User: What surface does the binder cover on the ribosomal subunit interface protein from Microvirga?

Target: MTLTRKPPIAVQSSTVELGTALPEYARTRVQQVAGKYFGDLSGAAVYFSREGASYRCTVNMQMGSLRIVTGEAVGPDCHRAFDGALGKAAKQLRRLKRALRDDKPFKLDKDALLREGLRGT

Starting binder: DEGETLEEKIERAKKRIEDLKEQSRKHFKKQADRPYKDFIREVEEIVKSSKGEEREEKIEKAVKDYIDAIFFLIKFFTEQFFIAVLLIIAEL

Modelled complex:
């Protein structure tokens, strides 16, 4: 079976009604953030809950085969909580991209040398 | 250096997969605590504000909401782990 689908971005809450506008906003923003740093979003999960008189949001993002990136925030409404959580996830994505970039010079040099060696055999 | 054998690539992939498994388990465990806390808080509010059949119906809904939240997390972490494994295997 072949799967050629858009990455799923699931949005759920336990005790909070979200309506239709916020989940669509969340899906769009997650896609934008993923594309800014990698473009390889495999999936994401956005979860809302109550935090006393405030709201909590957790954003999980899986970029390909890399480690999961998570951001969490509390805010006076779900929209603010989501924006905060996504911002924290974006910071983690920036750190992850930087870490991978620091590894690239080694791979490029070694790959070129390997190809030249294989030709000689 | 760059002369990594297929066997060495497979061993490195196994280590990546094990690391991803452990990271996924840690994230799930930490995040599952929130739906539990929400459930307990919801039940406490229901007990304080209702009795009899109304209370029972509200608690039953709170249990279903908790179960749904846990399944949401299980589905995401399980699916994303398998997708990551397949991508690692495809790199071999």
């Amino acid at each position: 079976m072949t799967l050629t689908r858009k990455p799923p971005i699931a949005v759920q809450s336990s005790t909070v009604e979200l309506g239709t506008a916020l989940p669509e906003y969340a899906r769009t923003r997650v896609q934008q953030v993923a594309g800014k740093y990698f473009g390889d979003l495999s999936g994401a999960a956005v979860y809302f809950s109550r935090e006393g008189a405030s709201y909590r949001c957790t954003v999980n993002m899986q970029m390909g085969s890399l480690r999961i990136v998570t951001g969490e925030a509390v805010g006076p409404d779900c929209h603010r909580a989501f924006d905060g959580a996504l911002g924290k996830a974006a910071k983690q994505l920036r750190r992850l991209k930087r870490a991978l970039r620091d590894d690239k010079p080694f791979k490029l040099d070694k790959d070129a040398l390997l190809r030249e060696g294989l030709r000689g055999t | 250096d760059e002369g990594e054998t297929l066997e060495e690539k497979i061993e490195r992939a196994k280590k990546r997969i094990e690391d991803l498994k452990e990271q996924s388990r840690k994230h799930f465990k930490k995040q599952a605590d929130r739906p539990y806390k929400d459930f307990i808080r919801e039940v406490e509010e229901i007990v304080k504000s209702s009795k009899g059949e109304e209370r029972e119906e509200k608690i039953e809904k709170a249990v279903k909401d908790y179960i749904d939240a846990i399944f949401f997390l299980i589905k995401f972490f399980t699916e994303q782990f398998f997708i990551a494994v397949l991508l690692i295997i495809a790199e071999l």

Advisor: Two binder helices lie across a face of beta strands and an adjoining loop. The first runs past the target's Arg67, Thr70, Asn60 and Arg56, while the second sets Phe72 and Phe76 against the target strand from Gly43 to Tyr47. All structures and binding effects here come from computation, not measurement.

User: What happens with Asp1 to Trp, at the binder's tip?

Advisor: Computed binding is essentially unchanged, so the starting design stays. The pose shifts, but neither side chain makes a lasting target contact.

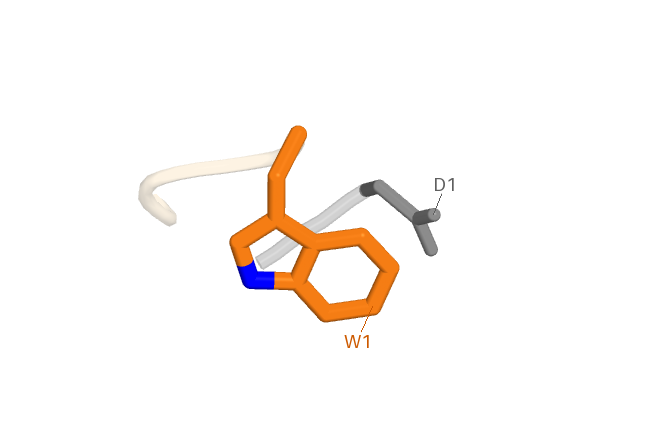
Asp1 to Trp, with the old binder overlaid on the new pose and no target residue near enough to draw; close-ups show old side chains gray, new ones orange and target residues blue. Throughout, dashed lines are the polar contacts of just the one model drawn; a bond that most other predictions lack is treated as absent in the text.

User: And Gln31 to Thr, in the first helix?

Advisor: This mutant scores far below the start and is dropped. Like Gln, the shorter Thr rests against the target's Thr58 and hydrogen-bonds to its Asn60. Binder Phe72 loses touch with target Val46, but the contacts don't readily explain so large a fall.

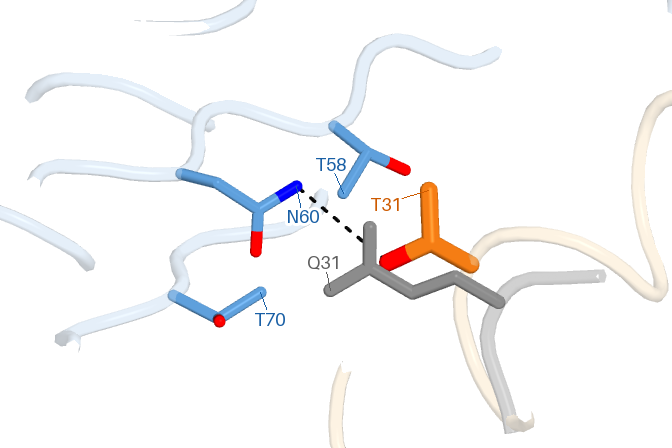
Gln31 to Thr beside target Thr58, Asn60 and Thr70.

User: What about Pro35 to Ile, further along that helix?

Advisor: It is predicted to strengthen binding and becomes the best design so far. Pro only grazes the target's Tyr47, whereas Ile settles against it, probably burying more hydrophobic surface. Removing a proline may also steady the helix. Binder Arg34 switches its salt bridge from target Glu51 to Glu72.

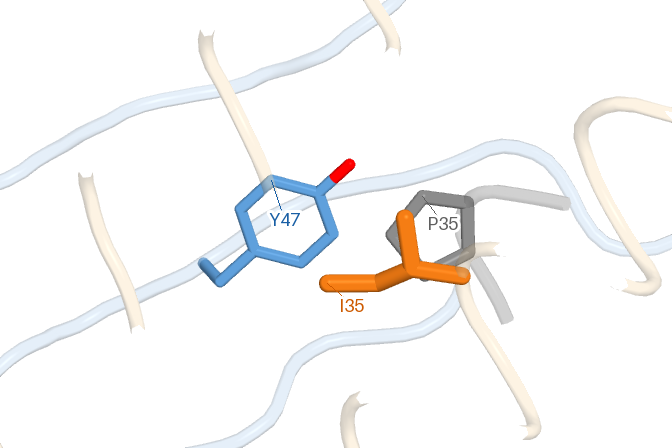
Pro35 to Ile beside target Tyr47.

User: How do Asp1 to Asn, Arg12 to Glu and Phe77 to Leu fare together?

Advisor: Computed binding goes down sharply, and they are discarded. Position 1 stays free, Glu12 loses the contact Arg had with target Phe106, and Leu77 merely brushes target Ile68, where Phe covered both it and Asn60. Either loss could be responsible.

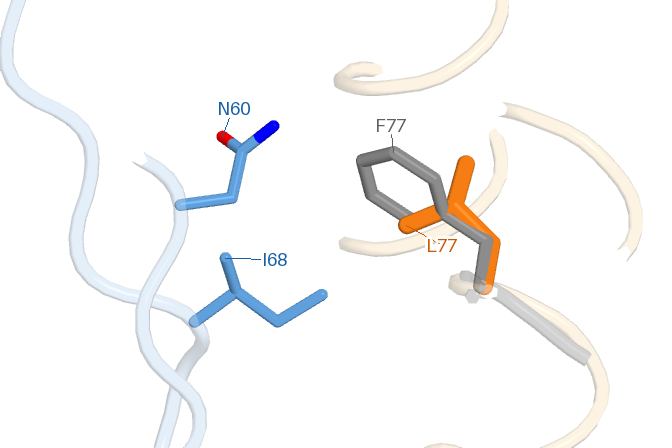
Phe77 to Leu beside target Asn60 and Ile68.

User: What does Ser24 to Ile do in the first helix?

Advisor: It makes a poorer predicted binder and isn't kept. Ile presses against target Ile68, which Ser hardly reached, but the pose shifts and binder Leu20 leaves target Arg67. The branched side chain may fit only by displacing the helix.

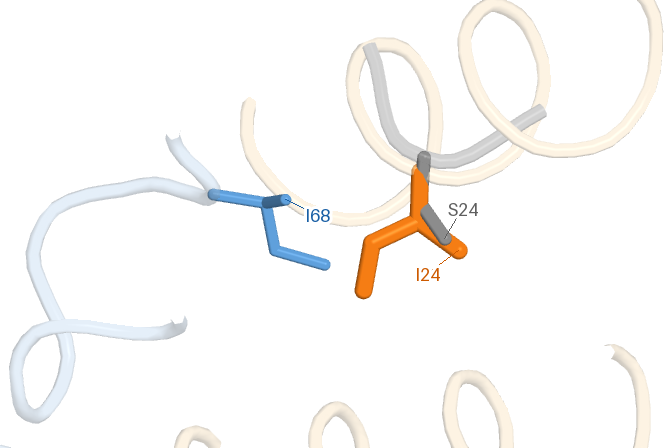
Ser24 to Ile beside target Ile68.

User: What about Glu4 to Trp, Leu86 to Pro and Ile88 to Val?

Advisor: The mutant scores level with the best design so far, which stays. Trp4 lies against target Lys104 and Pro105, where Glu only skimmed Phe106. The smaller Val88 largely lets go of target Ser65, and position 86 has no steady partner either way. Gains and losses may cancel.

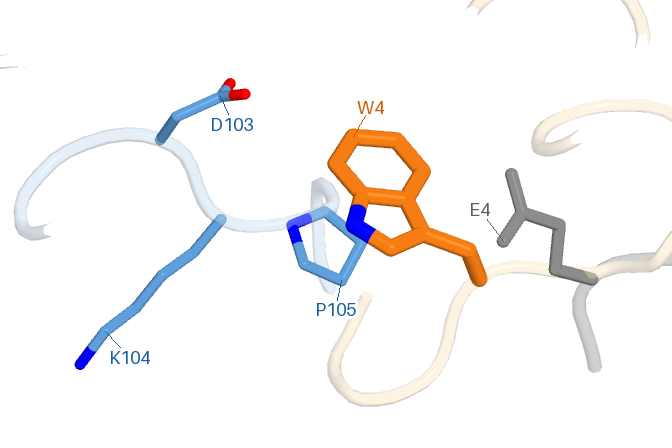
Glu4 to Trp near target Asp103, Lys104 and Pro105, with the old binder overlaid on the new pose.

User: And Glu4 to His, Arg34 to Gln and Phe76 to Trp?

Advisor: Computed binding hardly moves, so none is adopted. His4 has no stable contact. Gln34 gives up the salt bridge to target Glu72 but removes a positive charge beside target Arg56. Trp76 keeps Phe's contacts, reaches target Gln62 and hydrogen-bonds to the Ala44 backbone, while binder Asp68 loses its backbone hydrogen bond with target Gln12.

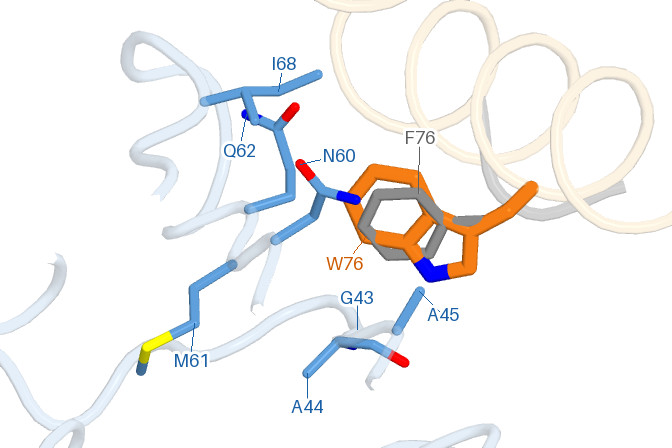
Phe76 to Trp among target Gly43, Ala44, Ala45, Asn60, Met61, Gln62 and Ile68.

User: What comes of Glu2 to Pro, Gln23 to Asn and Ser24 to His?

Advisor: This mutant scores above the best design so far and replaces it. Where Gln only grazed target Arg67, Asn23 lies against it and hydrogen-bonds to the Ile68 backbone. His24 meets target Ile68 and, unlike the earlier Ile, hydrogen-bonds to Gln62. Pro2 stays clear of the target. The new polar contacts plausibly help, though no mutation can be credited alone.

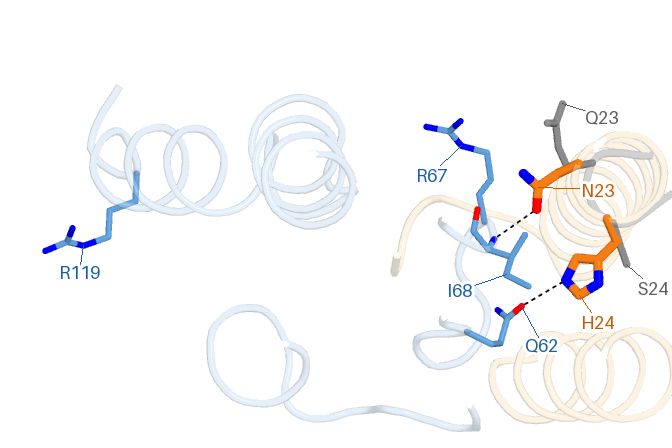
Gln23 to Asn and Ser24 to His with target Gln62, Arg67, Ile68 and Arg119.

User: How does Gln31 to Thr behave in this background?

Advisor: It is again predicted to weaken binding greatly, so Gln stays. This time Thr scarcely reaches target Thr58 and Asn60, and the hydrogen bond is gone. Both results suggest that Gln's length suits this gap.

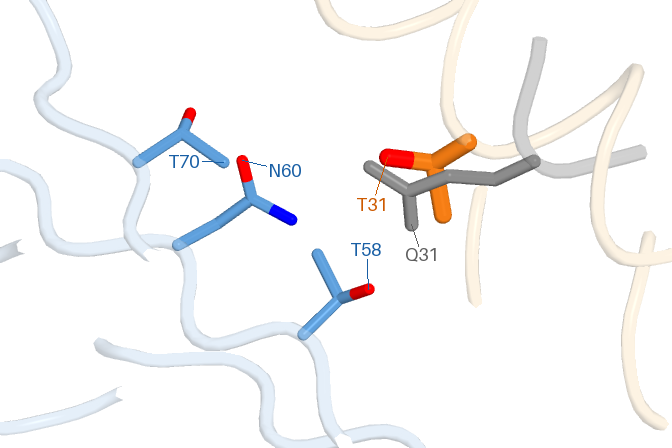
Gln31 to Thr near target Thr58, Asn60 and Thr70.

User: What about Asp19 to Asn, Phe77 to Met and Leu86 to Met?

Advisor: The mutant scores far lower and is set aside. It has no reliable predicted placement, so its contacts can't be read. Beforehand, Asp19 only brushed target Arg67, Leu86 was free, and Phe77 covered target Asn60 and Ile68. Losing that ring is a plausible but unisolated cause.

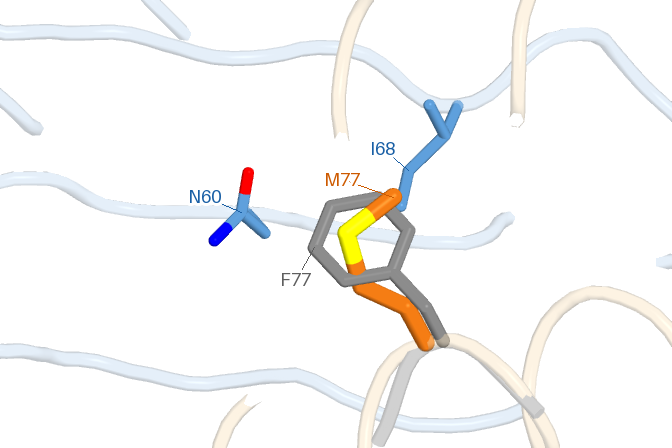
Phe77 to Met near target Asn60 and Ile68, with the mutant overlaid on the earlier design's pose.

User: And His27 to Asn, in the first helix?

Advisor: Computed binding holds steady, and His is retained. Asn reproduces both the contact with target Ile68 and the hydrogen bond to Thr70, so the ring seems dispensable.

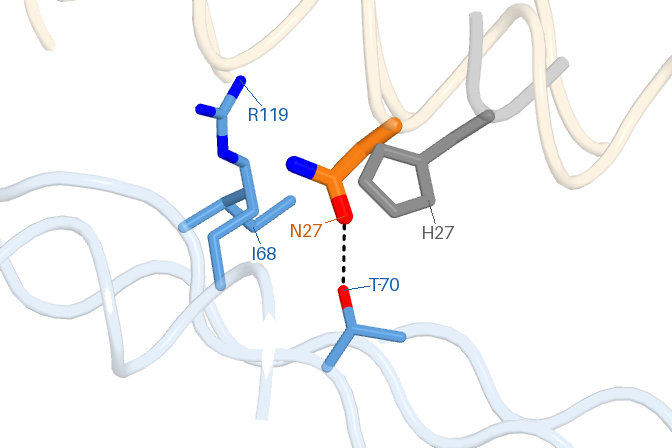
His27 to Asn with target Ile68, Thr70 and Arg119.

User: What does Ile35 to Thr do?

Advisor: It gives a much poorer predicted binder, with no trustworthy pose, and Ile stays. Thr is also branched but is smaller and polar, so it probably cannot replace Ile's hydrophobic contact with target Tyr47.

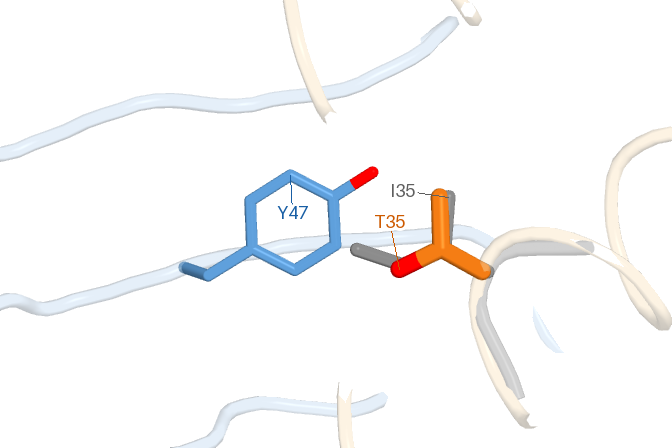
Ile35 to Thr near target Tyr47, with the mutant overlaid on the earlier design's pose.

User: How about Lys30 to Gln, Arg34 to Tyr and Gln80 to Asn?

Advisor: Computed binding goes down steeply, and all are dropped. Gln30 and Tyr34 hydrogen-bond to target Glu72, but Arg34's salt bridge disappears. The shorter Asn80 keeps the hydrogen bond to the target's Gly43 backbone yet no longer nestles against Ser42 and Gly43. Binder Phe72 and Phe77 also lose some contact, so the cause is unresolved.

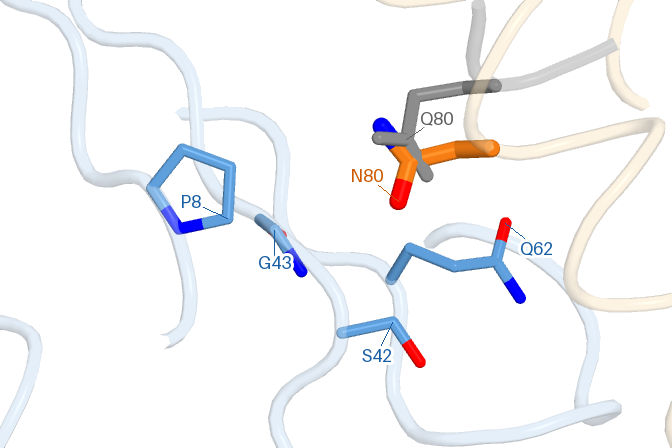
Gln80 to Asn with target Pro8, Ser42, Gly43 and Gln62.

User: And Ala84 to Ser, in the second helix?

Advisor: It scores about the same, so Ala remains. Ser still touches target Ser65 and adds hydrogen bonds to Gln62 and the Gly64 backbone. These may only repay the cost of taking its hydroxyl out of water.

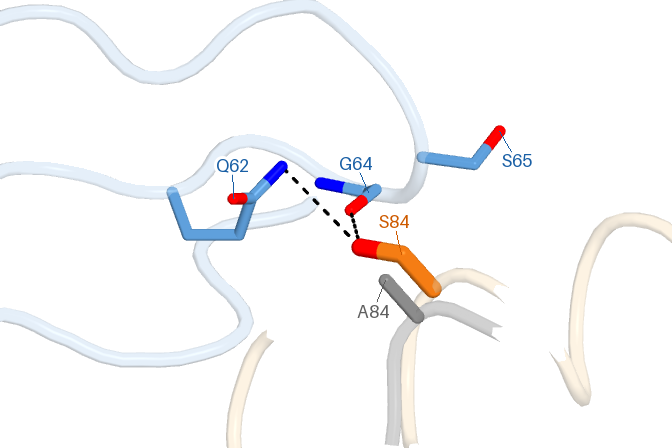
Ala84 to Ser with target Gln62, Gly64 and Ser65.

User: What follows from His24 to Phe, Gln31 to Glu and Ile35 to Val?

Advisor: Together they are predicted to weaken binding severely and aren't carried forward. Phe24 touches target Gln62 and Ile68 but cannot form His's hydrogen bond. Glu31 stays against target Thr58 but loses the bond to Asn60, while Val35 still meets target Tyr47. The lost hydrogen bonds are likely contributors.

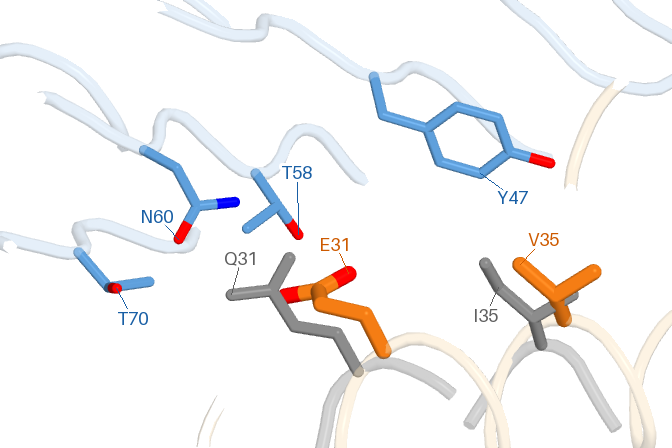
Gln31 to Glu and Ile35 to Val with target Tyr47, Thr58, Asn60 and Thr70.

User: What about His27 to Asn, Ile35 to Pro and Leu87 to Glu?

Advisor: This mutant scores below the best design so far and is dropped. Asn27, neutral alone, keeps His's contacts. Glu87 stays against target Gly64 and adds a hydrogen bond to the Ser65 backbone. Pro35 loses target Tyr47, the likeliest cause given the earlier gain with Ile.

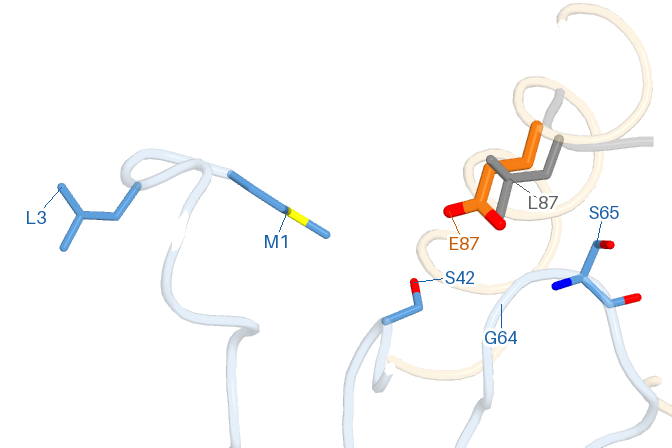
Leu87 to Glu with target Met1, Leu3, Ser42, Gly64 and Ser65.

User: And Arg16 to Gln, in the first helix?

Advisor: Computed binding is much the same, and Arg is kept. Gln only brushes target Ser65, so Arg's hydrogen bond there appears to add little.

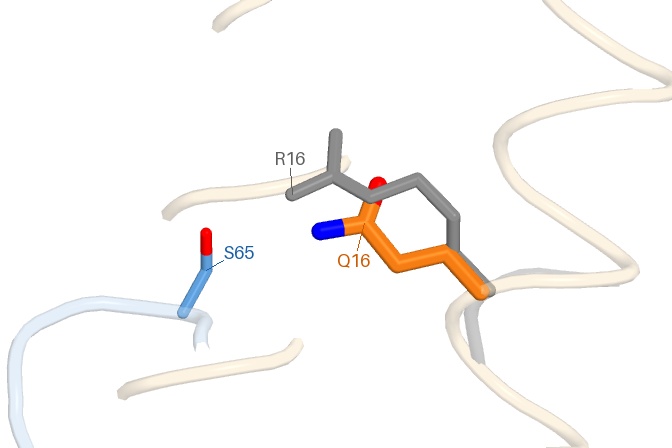
Arg16 to Gln beside target Ser65.

User: Which design is best overall?

Advisor: The one carrying Glu2 to Pro, Gln23 to Asn, Ser24 to His and Pro35 to Ile. It is a better predicted binder than the start, with a confidently modelled interface.

Final binder: DPGETLEEKIERAKKRIEDLKENHRKHFKKQADRIYKDFIREVEEIVKSSKGEEREEKIEKAVKDYIDAIFFLIKFFTEQFFIAVLLIIAEL

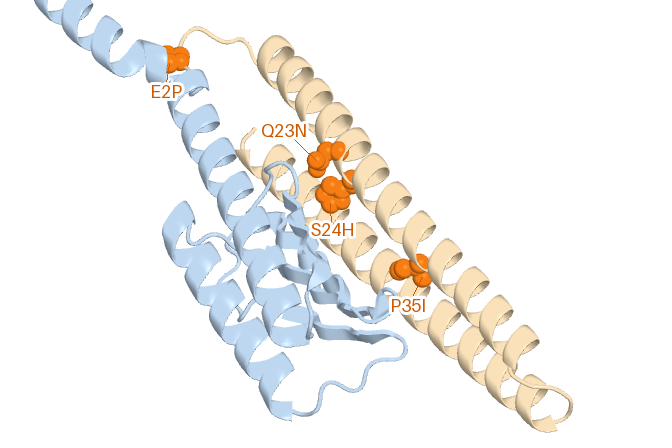
The final complex, with the target pale blue, the binder pale orange and side chains that differ from the start as orange spheres.

User: What does this target want from a binder?

Advisor: The predictions most clearly favor hydrophobic Ile at binder position 35, against target Tyr47, and a long, neutral Gln at 31, reaching target Thr58 and Asn60. Binder Asn23 and His24 are favored as a group with Pro2, offering hydrogen bonds to the target's Ile68 backbone and Gln62. Either His or Asn at 27 serves target Thr70.

On the binder's second helix, Phe72, Phe76 and Phe77 cover the target's strands and Ile68, while Gln80 bonds to the target's Gly43 backbone. None was varied alone, but every mutant replacing Phe77 or Gln80 scores far lower.

The predictions disfavor Thr at 31, Thr or Pro at 35, and Ile at 24. They also give little reward for bulk at the binder's tip or extra hydrogen bonds at position 84.